Q: The target is a bacterial neutral zinc metallopeptidase: MLYVSPMDDAGQPPRFAPTREDIESLALAALSRLPEPFRSHLSNVVLFVEEFADPQVLKEMEIDDPFGLTGLYTGRPVGEAAQTGDLPPTVHLFRRPLLDEWVETGVPLDMLITHVVVHEIGHHFGLSDIDMHVLEDMVTL

The starting minibinder is: MLSEEEMDELIDRALEFAMNLDWKGADREIRRNVDDPEEREKVRKLVRAGLAAILMGFLFGWPFA

Predicted structure:
Amino acid sequence: MLYVSPMDDAGQPPRFAPTREDIESLALAALSRLPEPFRSHLSNVVLFVEEFADPQVLKEMEIDDPFGLTGLYTGRPVGEAAQTGDLPPTVHLFRRPLLDEWVETGVPLDMLITHVVVHEIGHHFGLSDIDMHVLEDMVTL
Amino acid sequence: MLSEEEMDELIDRALEFAMNLDWKGADREIRRNVDDPEEREKVRKLVRAGLAAILMGFLFGWPFA
């Protein structure tokens, strides 16, 4: 499915780059299309779109280039006890890195967002980056 | 000593637990059927690969392996 840019309520011309709200809408659409039982286990997962990851997060992950991180899952994996003060499980999407990858690769934006969101949801289900990366390599984009 | 068919059935059962966020149940199935710790870890990796294939297969329209 190719990206179809929605027109915002302000009628802004299509020459502007996709907004954080555009990315959020694509990500929510992707989550809504997941089959059961995955979808039923996402009720408490928060989606949050930011421009870039915090510098502290990049440092902890040993990422030198802020454009190197397109998404991140934070929170306790399901099956671990929640504690008072714990933040909800959250999927972060980073707009600037996502748009940079979009321009560089030419992949439709909705496909790119879907891929990144579902990758991060893999962590919610207890999968590592390696677990998911092997299959992603088989499906070369 | 599991046959190939018995191994496939174990993986399917453990995968059902994992798809419902019950890795303790998945691990219990593996422990009941496989004694060698190294072989247990190989089965866990196969279960993780199966779960990843289901999630990523939905995205790309590919059938399960």

A: All structures and binding outcomes here are computed predictions, not experimental measurements.

Q: The first candidate makes the binder mutations N20->S, L21->W and W23->V. On the target, N20 touches P37, L21 touches H41, V78 and F125, and W23 hydrogen-bonds to the F125 backbone. What happens?

A: It ranks lower, with no reliable pose, so the starting design remains the template, the best so far. Valine cannot make tryptophan's side-chain hydrogen bond, which may contribute.

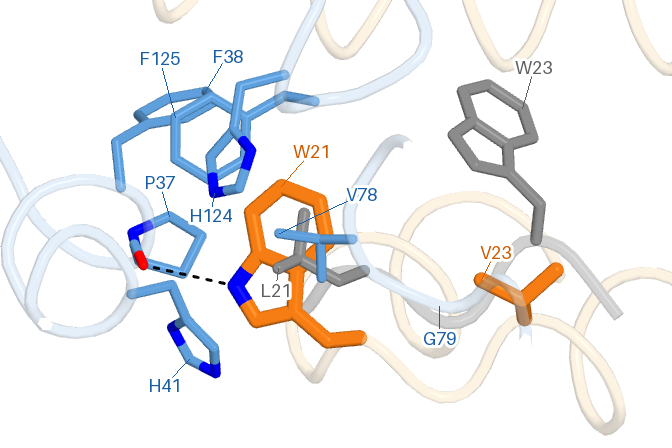
L21->W and W23->V near target H41, V78 and F125, with old side chains gray, new ones orange and target residues blue. Dashes in these pictures mark polar contacts in a single prediction; the text follows the consensus of the predictions, so the two can differ.

Q: What about L21->I in that same loop, with F60->Y in helix 3, where phenylalanine touches target V139?

A: Predicted affinity is about the same, and the template stays. Both new residues keep the old contacts, as might be expected of similar side chains.

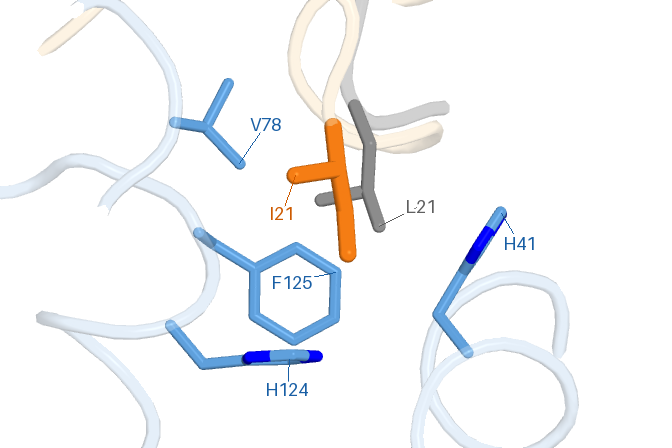
L21->I beside target H41, V78 and F125.

Q: Next come R48->N, A53->Y and F60->V in helix 3. R48 lies against target L127 and forms a salt bridge with D131, A53 grazes L135, and F60 meets V139.

A: This candidate ranks lower. Y53 rests on target L135, but N48 keeps its neighbors without the salt bridge, and V60 loses steady contact. Those losses may outweigh the gain.

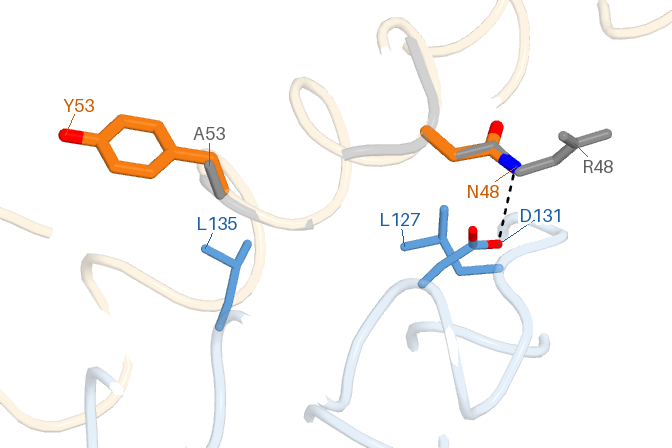
R48->N and A53->Y with target L127, D131 and L135.

Q: And the loop mutations L21->G and W62->F? The leucine sits against target H41, V78 and F125, the tryptophan against V139.

A: Predicted affinity rises, and this becomes the template. G21 only brushes target V78, G79 and F125, and F62 has no stable contact, so contacts don't explain the gain. Glycine may let the loop turn more comfortably.

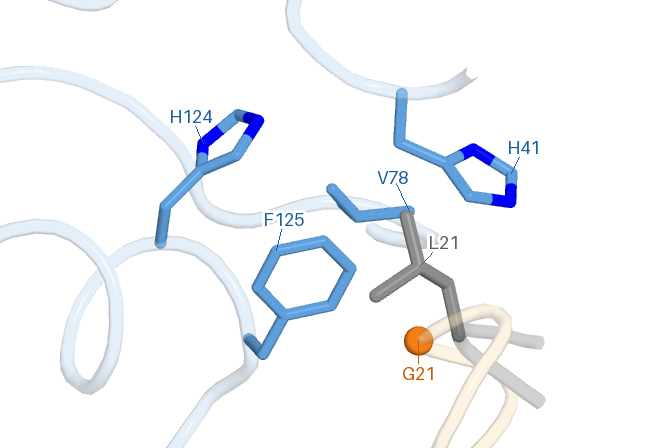
L21->G near target H41, V78 and F125.

Q: How do M19->E and A52->G fare? M19, in helix 1, covers target P37 and F38, while A52, in helix 3, touches M132.

A: They are expected to reduce affinity greatly. E19 still meets target P37 and F38, and G52 just skims L127 and L135. A charge against nonpolar rings is probably costly, and glycine may also loosen the helix.

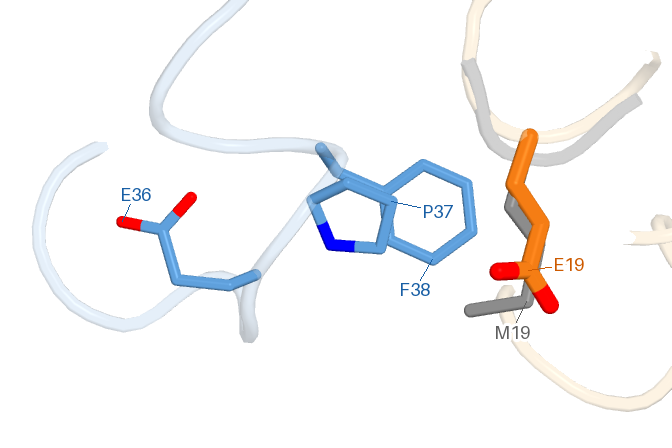
M19->E beside target E36, P37 and F38.

Q: What of W23->K in helix 2, with A53->V? W23 donates a hydrogen bond to the backbone of target F125, and A53 lightly touches L135.

A: The pair ranks far lower and yields no trustworthy pose. Flexible, charged lysine may be a poor substitute for a rigid ring that holds its donor in place, though the valine could also matter.

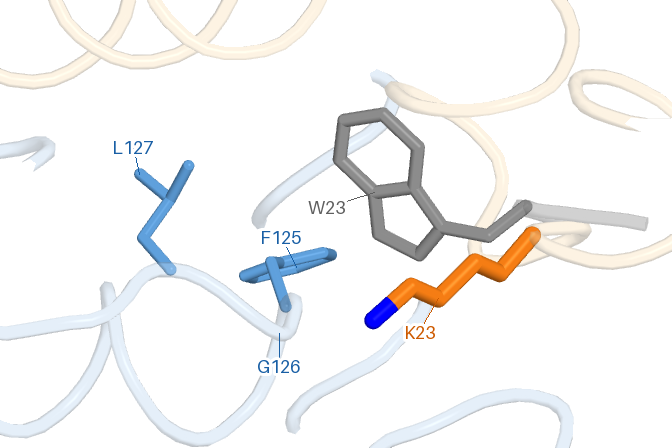
W23->K near target F125, G126 and L127.

Q: Suppose the mutations are R48->M and L51->M. Both old residues touch target L127, with R48 also pairing with D131 and L51 reaching F38.

A: Predicted affinity falls steeply, and the binder cannot be placed with confidence. Losing the salt bridge, leucine's branched shape or both could be responsible.

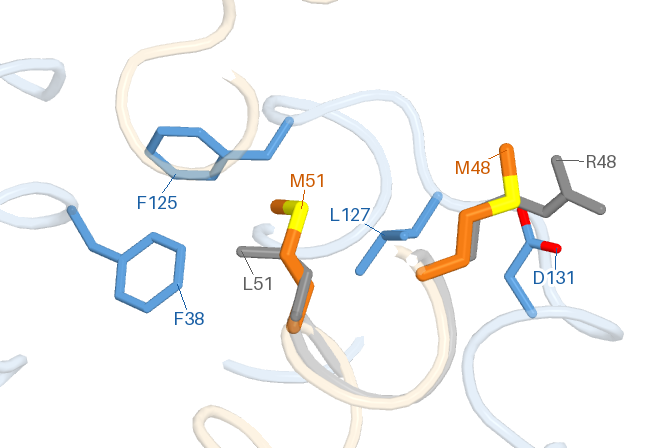
L51->M and R48->M among target F38, L127 and D131.

Q: Another candidate combines N20->H, R48->E and L59->Y. In the template, N20 touches target P37 and hydrogen-bonds to H41, R48 pairs with D131, and L59, in helix 3, meets T114 and H115.

A: It ranks about level, so the template stands. H20 keeps the hydrogen bond and leans on target H41, E48 puts a like charge near D131, and Y59 contacts L34 and bonds to its backbone. Binder F60 leaves target V139. The new contacts may offset the repulsion, or the salt bridge may matter only modestly.

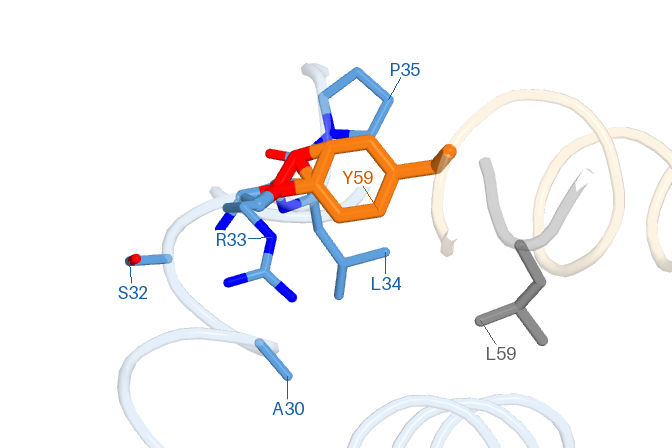
L59->Y near target R33, L34 and P35, with the old binder overlaid on the new pose.

Q: What follows from N20->A, L51->I and F60->Q? On the target, N20 engages P37 and H41, L51 touches F38 and L127, and F60 touches V139.

A: A large drop in predicted affinity, without a dependable pose. Alanine gives up a hydrogen bond, isoleucine branches closer to the backbone, and glutamine is polar. Any of these might contribute.

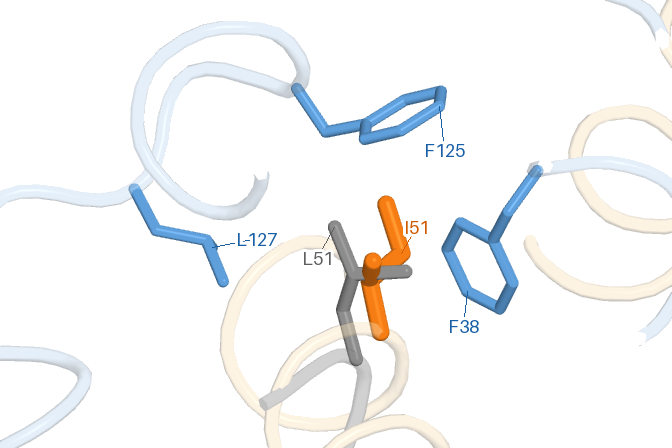
L51->I with target F38, F125 and L127.

Q: And M19->I with F60->L, where methionine lies on target P37 and F38 and phenylalanine on V139?

A: That ranks far lower, again with no clear placement. Both replacements are hydrophobic, which suggests that shape or reach matters at one or both sites.

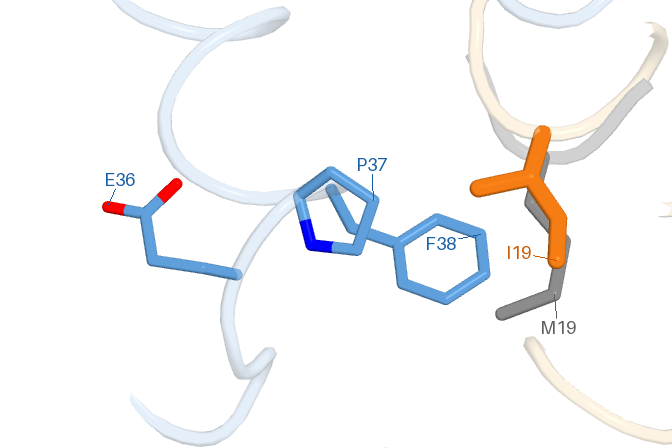
M19->I next to target P37 and F38.

Q: How about M1->S, F58->Y and L59->V? M1 has no lasting contact, F58 in helix 3 touches target L34, P35, T114 and V118, and L59 touches T114 and H115.

A: Together they are expected to enhance affinity, and all enter the template. S1 stays free, Y58 narrows its contact to target P35, and V59 adds V118 to T114 and H115. Compact valine may sit better against that target helix, but its effect isn't isolated.

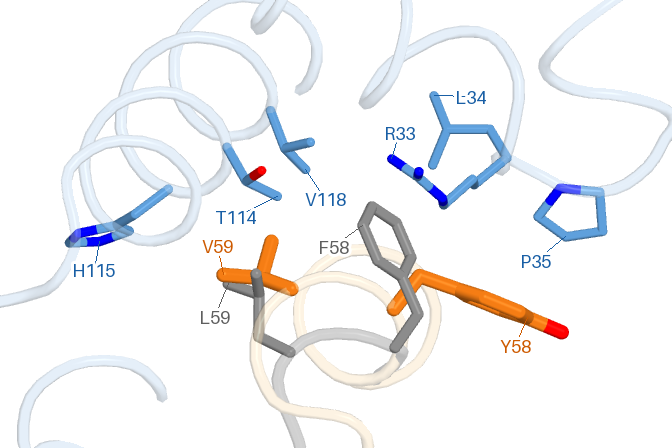
F58->Y and L59->V near target P35, T114, H115 and V118.

Q: Then come L55->A and V59->L. L55, in helix 3, rests on target F38, and V59 on T114, H115 and V118.

A: Predicted affinity falls sharply, and no convincing pose emerges. Earlier templates tolerate leucine at 59, so lost hydrophobic bulk at 55 is the likelier cause.

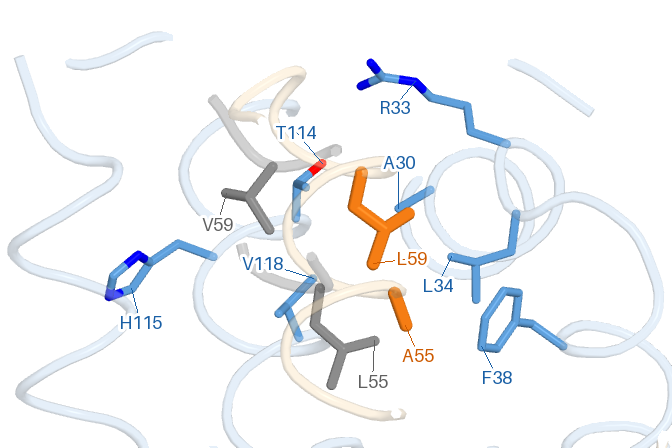
V59->L and L55->A with target F38, T114, H115 and V118.

Q: What do G21->L, D27->E and V59->P do? G21 grazes target V78, G79 and F125, D27 in helix 2 has no steady partner, and V59 meets T114, H115 and V118.

A: The candidate ranks lower. L21 contacts target H41, H124 and F125, E27 stays free, and P59 touches L34 and T114 with a backbone hydrogen bond to R33. Binder M56 and F60 also gain target M132 and M111, respectively. These contacts don't explain the decline; proline may strain helix 3, or the loop may prefer glycine.

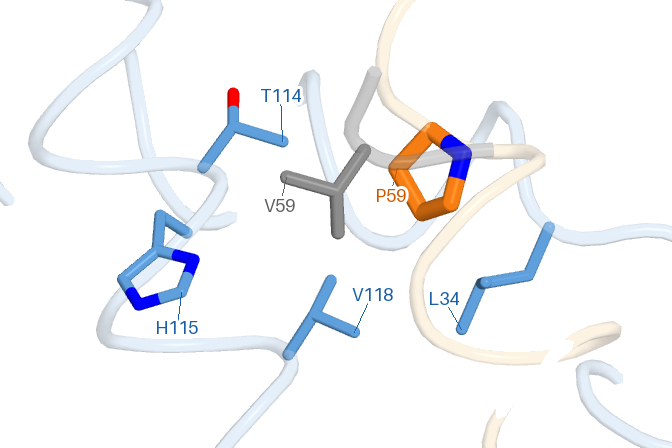
V59->P beside target L34, T114, H115 and V118.

Q: Consider A52->L, L55->M and F64->M. A52 only skims target L127, D131, M132 and L135, L55 touches F38, and the loop residue F64 has no stable contact.

A: This ranks higher and becomes the template. L52 settles against target L127, M132 and L135, M55 spans L34, F38 and F125, and M64 stays free. Elsewhere, binder W23 gains target L127, F60 gains M111 and V59 makes a backbone hydrogen bond to R33, while M56 loses E136. Fuller hydrophobic packing at 52 and 55 plausibly helps.

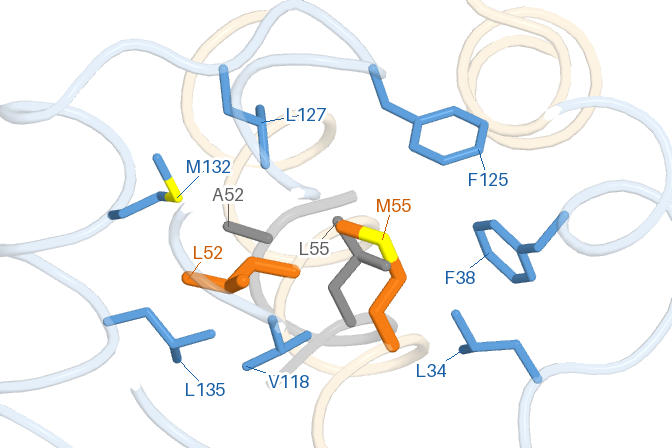
L55->M and A52->L among target L34, F38, F125, L127, M132 and L135.

Q: What about G21->L, L52->A and V59->P? On the target, G21 brushes V78, G79 and F125, L52 covers L127, M132 and L135, and V59 touches A30, L34, T114 and V118 while bonding to R33.

A: They are expected to reduce affinity substantially. L21 contacts target H41, V78 and F125, but A52 hardly reaches its neighbors and P59 loses steady contact. The binder shifts, gaining contacts through A53 and M55 while N20 loses target P37 and its bond to H41. A smaller side chain and a proline may together unseat helix 3.

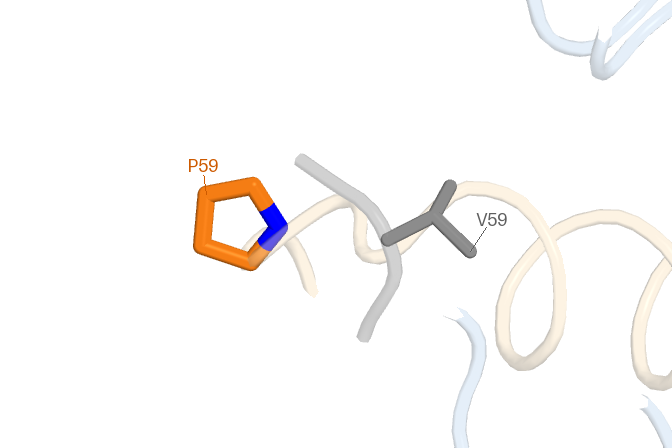
V59->P, with the old binder overlaid on the new pose.

Q: Next are M55->I, F60->Y and G61->D. M55 spans target L34, F38 and F125, F60 lies on M111, T114 and H115, and G61, in a loop, has no steady partner.

A: Predicted affinity falls. Y60 keeps its contacts and adds hydrogen bonding to target H115, but I55 retains only F38, and D61 stays free. Lost reach at 55 is a plausible cause, as is lost flexibility at 61.

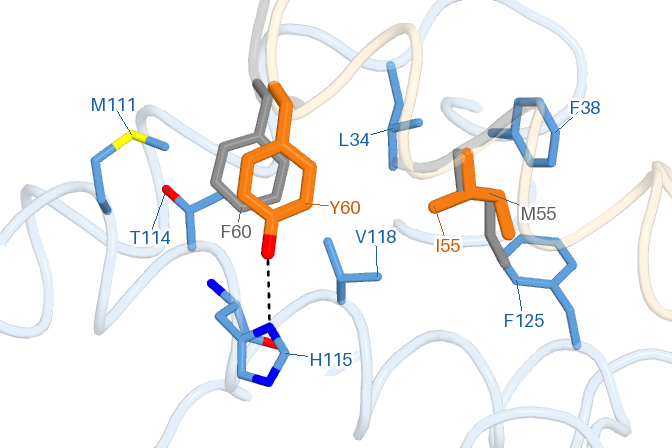
M55->I and F60->Y near target L34, F38, H115 and F125.

Q: And N20->R with A49->L? N20 touches target P37 and hydrogen-bonds to H41, while A49, in helix 3, grazes L135.

A: The pair ranks far lower. L49 reaches target L127, D131 and L135, but R20 has no stable contact and the binder moves. Its K45 gains a salt bridge to target D131, while M19 loses P37 and W23 loses L127 and the bond to F125. Either larger residue could be displacing it.

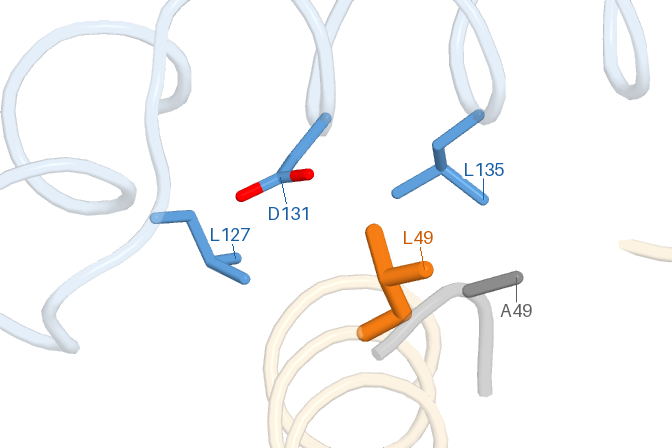
A49->L beside target L127, D131 and L135.

Q: How do A18->F, N20->W and V59->Q compare? A18, in helix 1, brushes target F125, N20 engages P37 and H41, and V59 sits among A30, R33, L34, T114 and V118.

A: Predicted affinity falls a long way, leaving no reliable pose. The large rings may crowd the interface, and polar glutamine may suit valine's largely nonpolar site poorly.

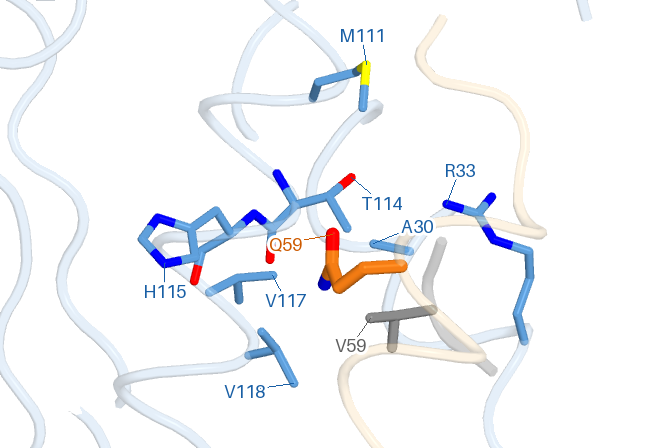
V59->Q near target A30, R33, T114 and V118, with the candidate overlaid on the template's pose.

Q: What happens with D12->S, M55->L and V59->P? D12, in helix 1, has no lasting contact, M55 touches target L34, F38 and F125, and V59 occupies that same site between L34 and V118.

A: This ranks much lower. S12 stays free, L55 keeps only target F38, and P59 has no steady partner. Binder F60 loses target M111 and H115, though M56 picks up H115. Shorter reach at 55 and a proline-distorted helix end could both contribute.

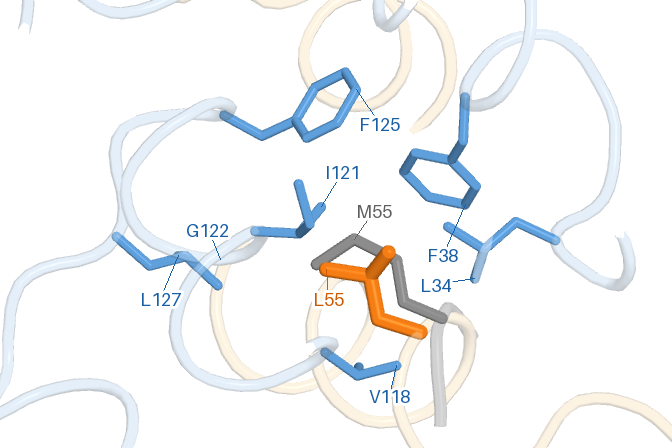
M55->L among target L34, F38 and F125.

Q: Which design ranks highest overall?

A: The template carrying M1->S, L21->G, A52->L, L55->M, F58->Y, L59->V, W62->F and F64->M. It ranks far above the start, and its interface is predicted with confidence.

Its sequence is: SLSEEEMDELIDRALEFAMNGDWKGADREIRRNVDDPEEREKVRKLVRAGLLAIMMGYVFGFPMA

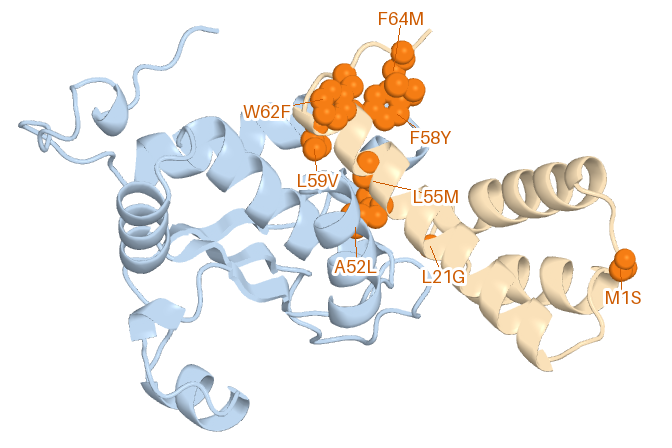
The final complex, with the target pale blue, the binder pale orange and side chains that differ from the start as orange spheres.

Q: So what does this target want from a binder?

A: The predictions favor a hydrophobic face on helix 3. That means leucine at 51 against target F38 and L127, leucine at 52 against L127, M132 and L135, a long, flexible methionine at 55 reaching L34, F38 and F125, and compact valine at 59 near T114 and V118. Aromatic rings at 58 and 60 flank the valine.

They also favor methionine at 19 over target P37 and F38, a hydrogen-bonding residue such as asparagine at 20 for H41, and tryptophan at 23 for the F125 backbone, with glycine in the loop at 21. Arginine at 48 pairs with target D131, although one candidate holds level without it.

Candidates rank lower with a charge at 19, arginine or tryptophan at 20, smaller residues at 52, shorter ones at 55, proline at 59, or replacements for W23 or L51. Since mutations always come in groups, each preference is an inference, and extra contacts alone do not ensure higher predicted affinity.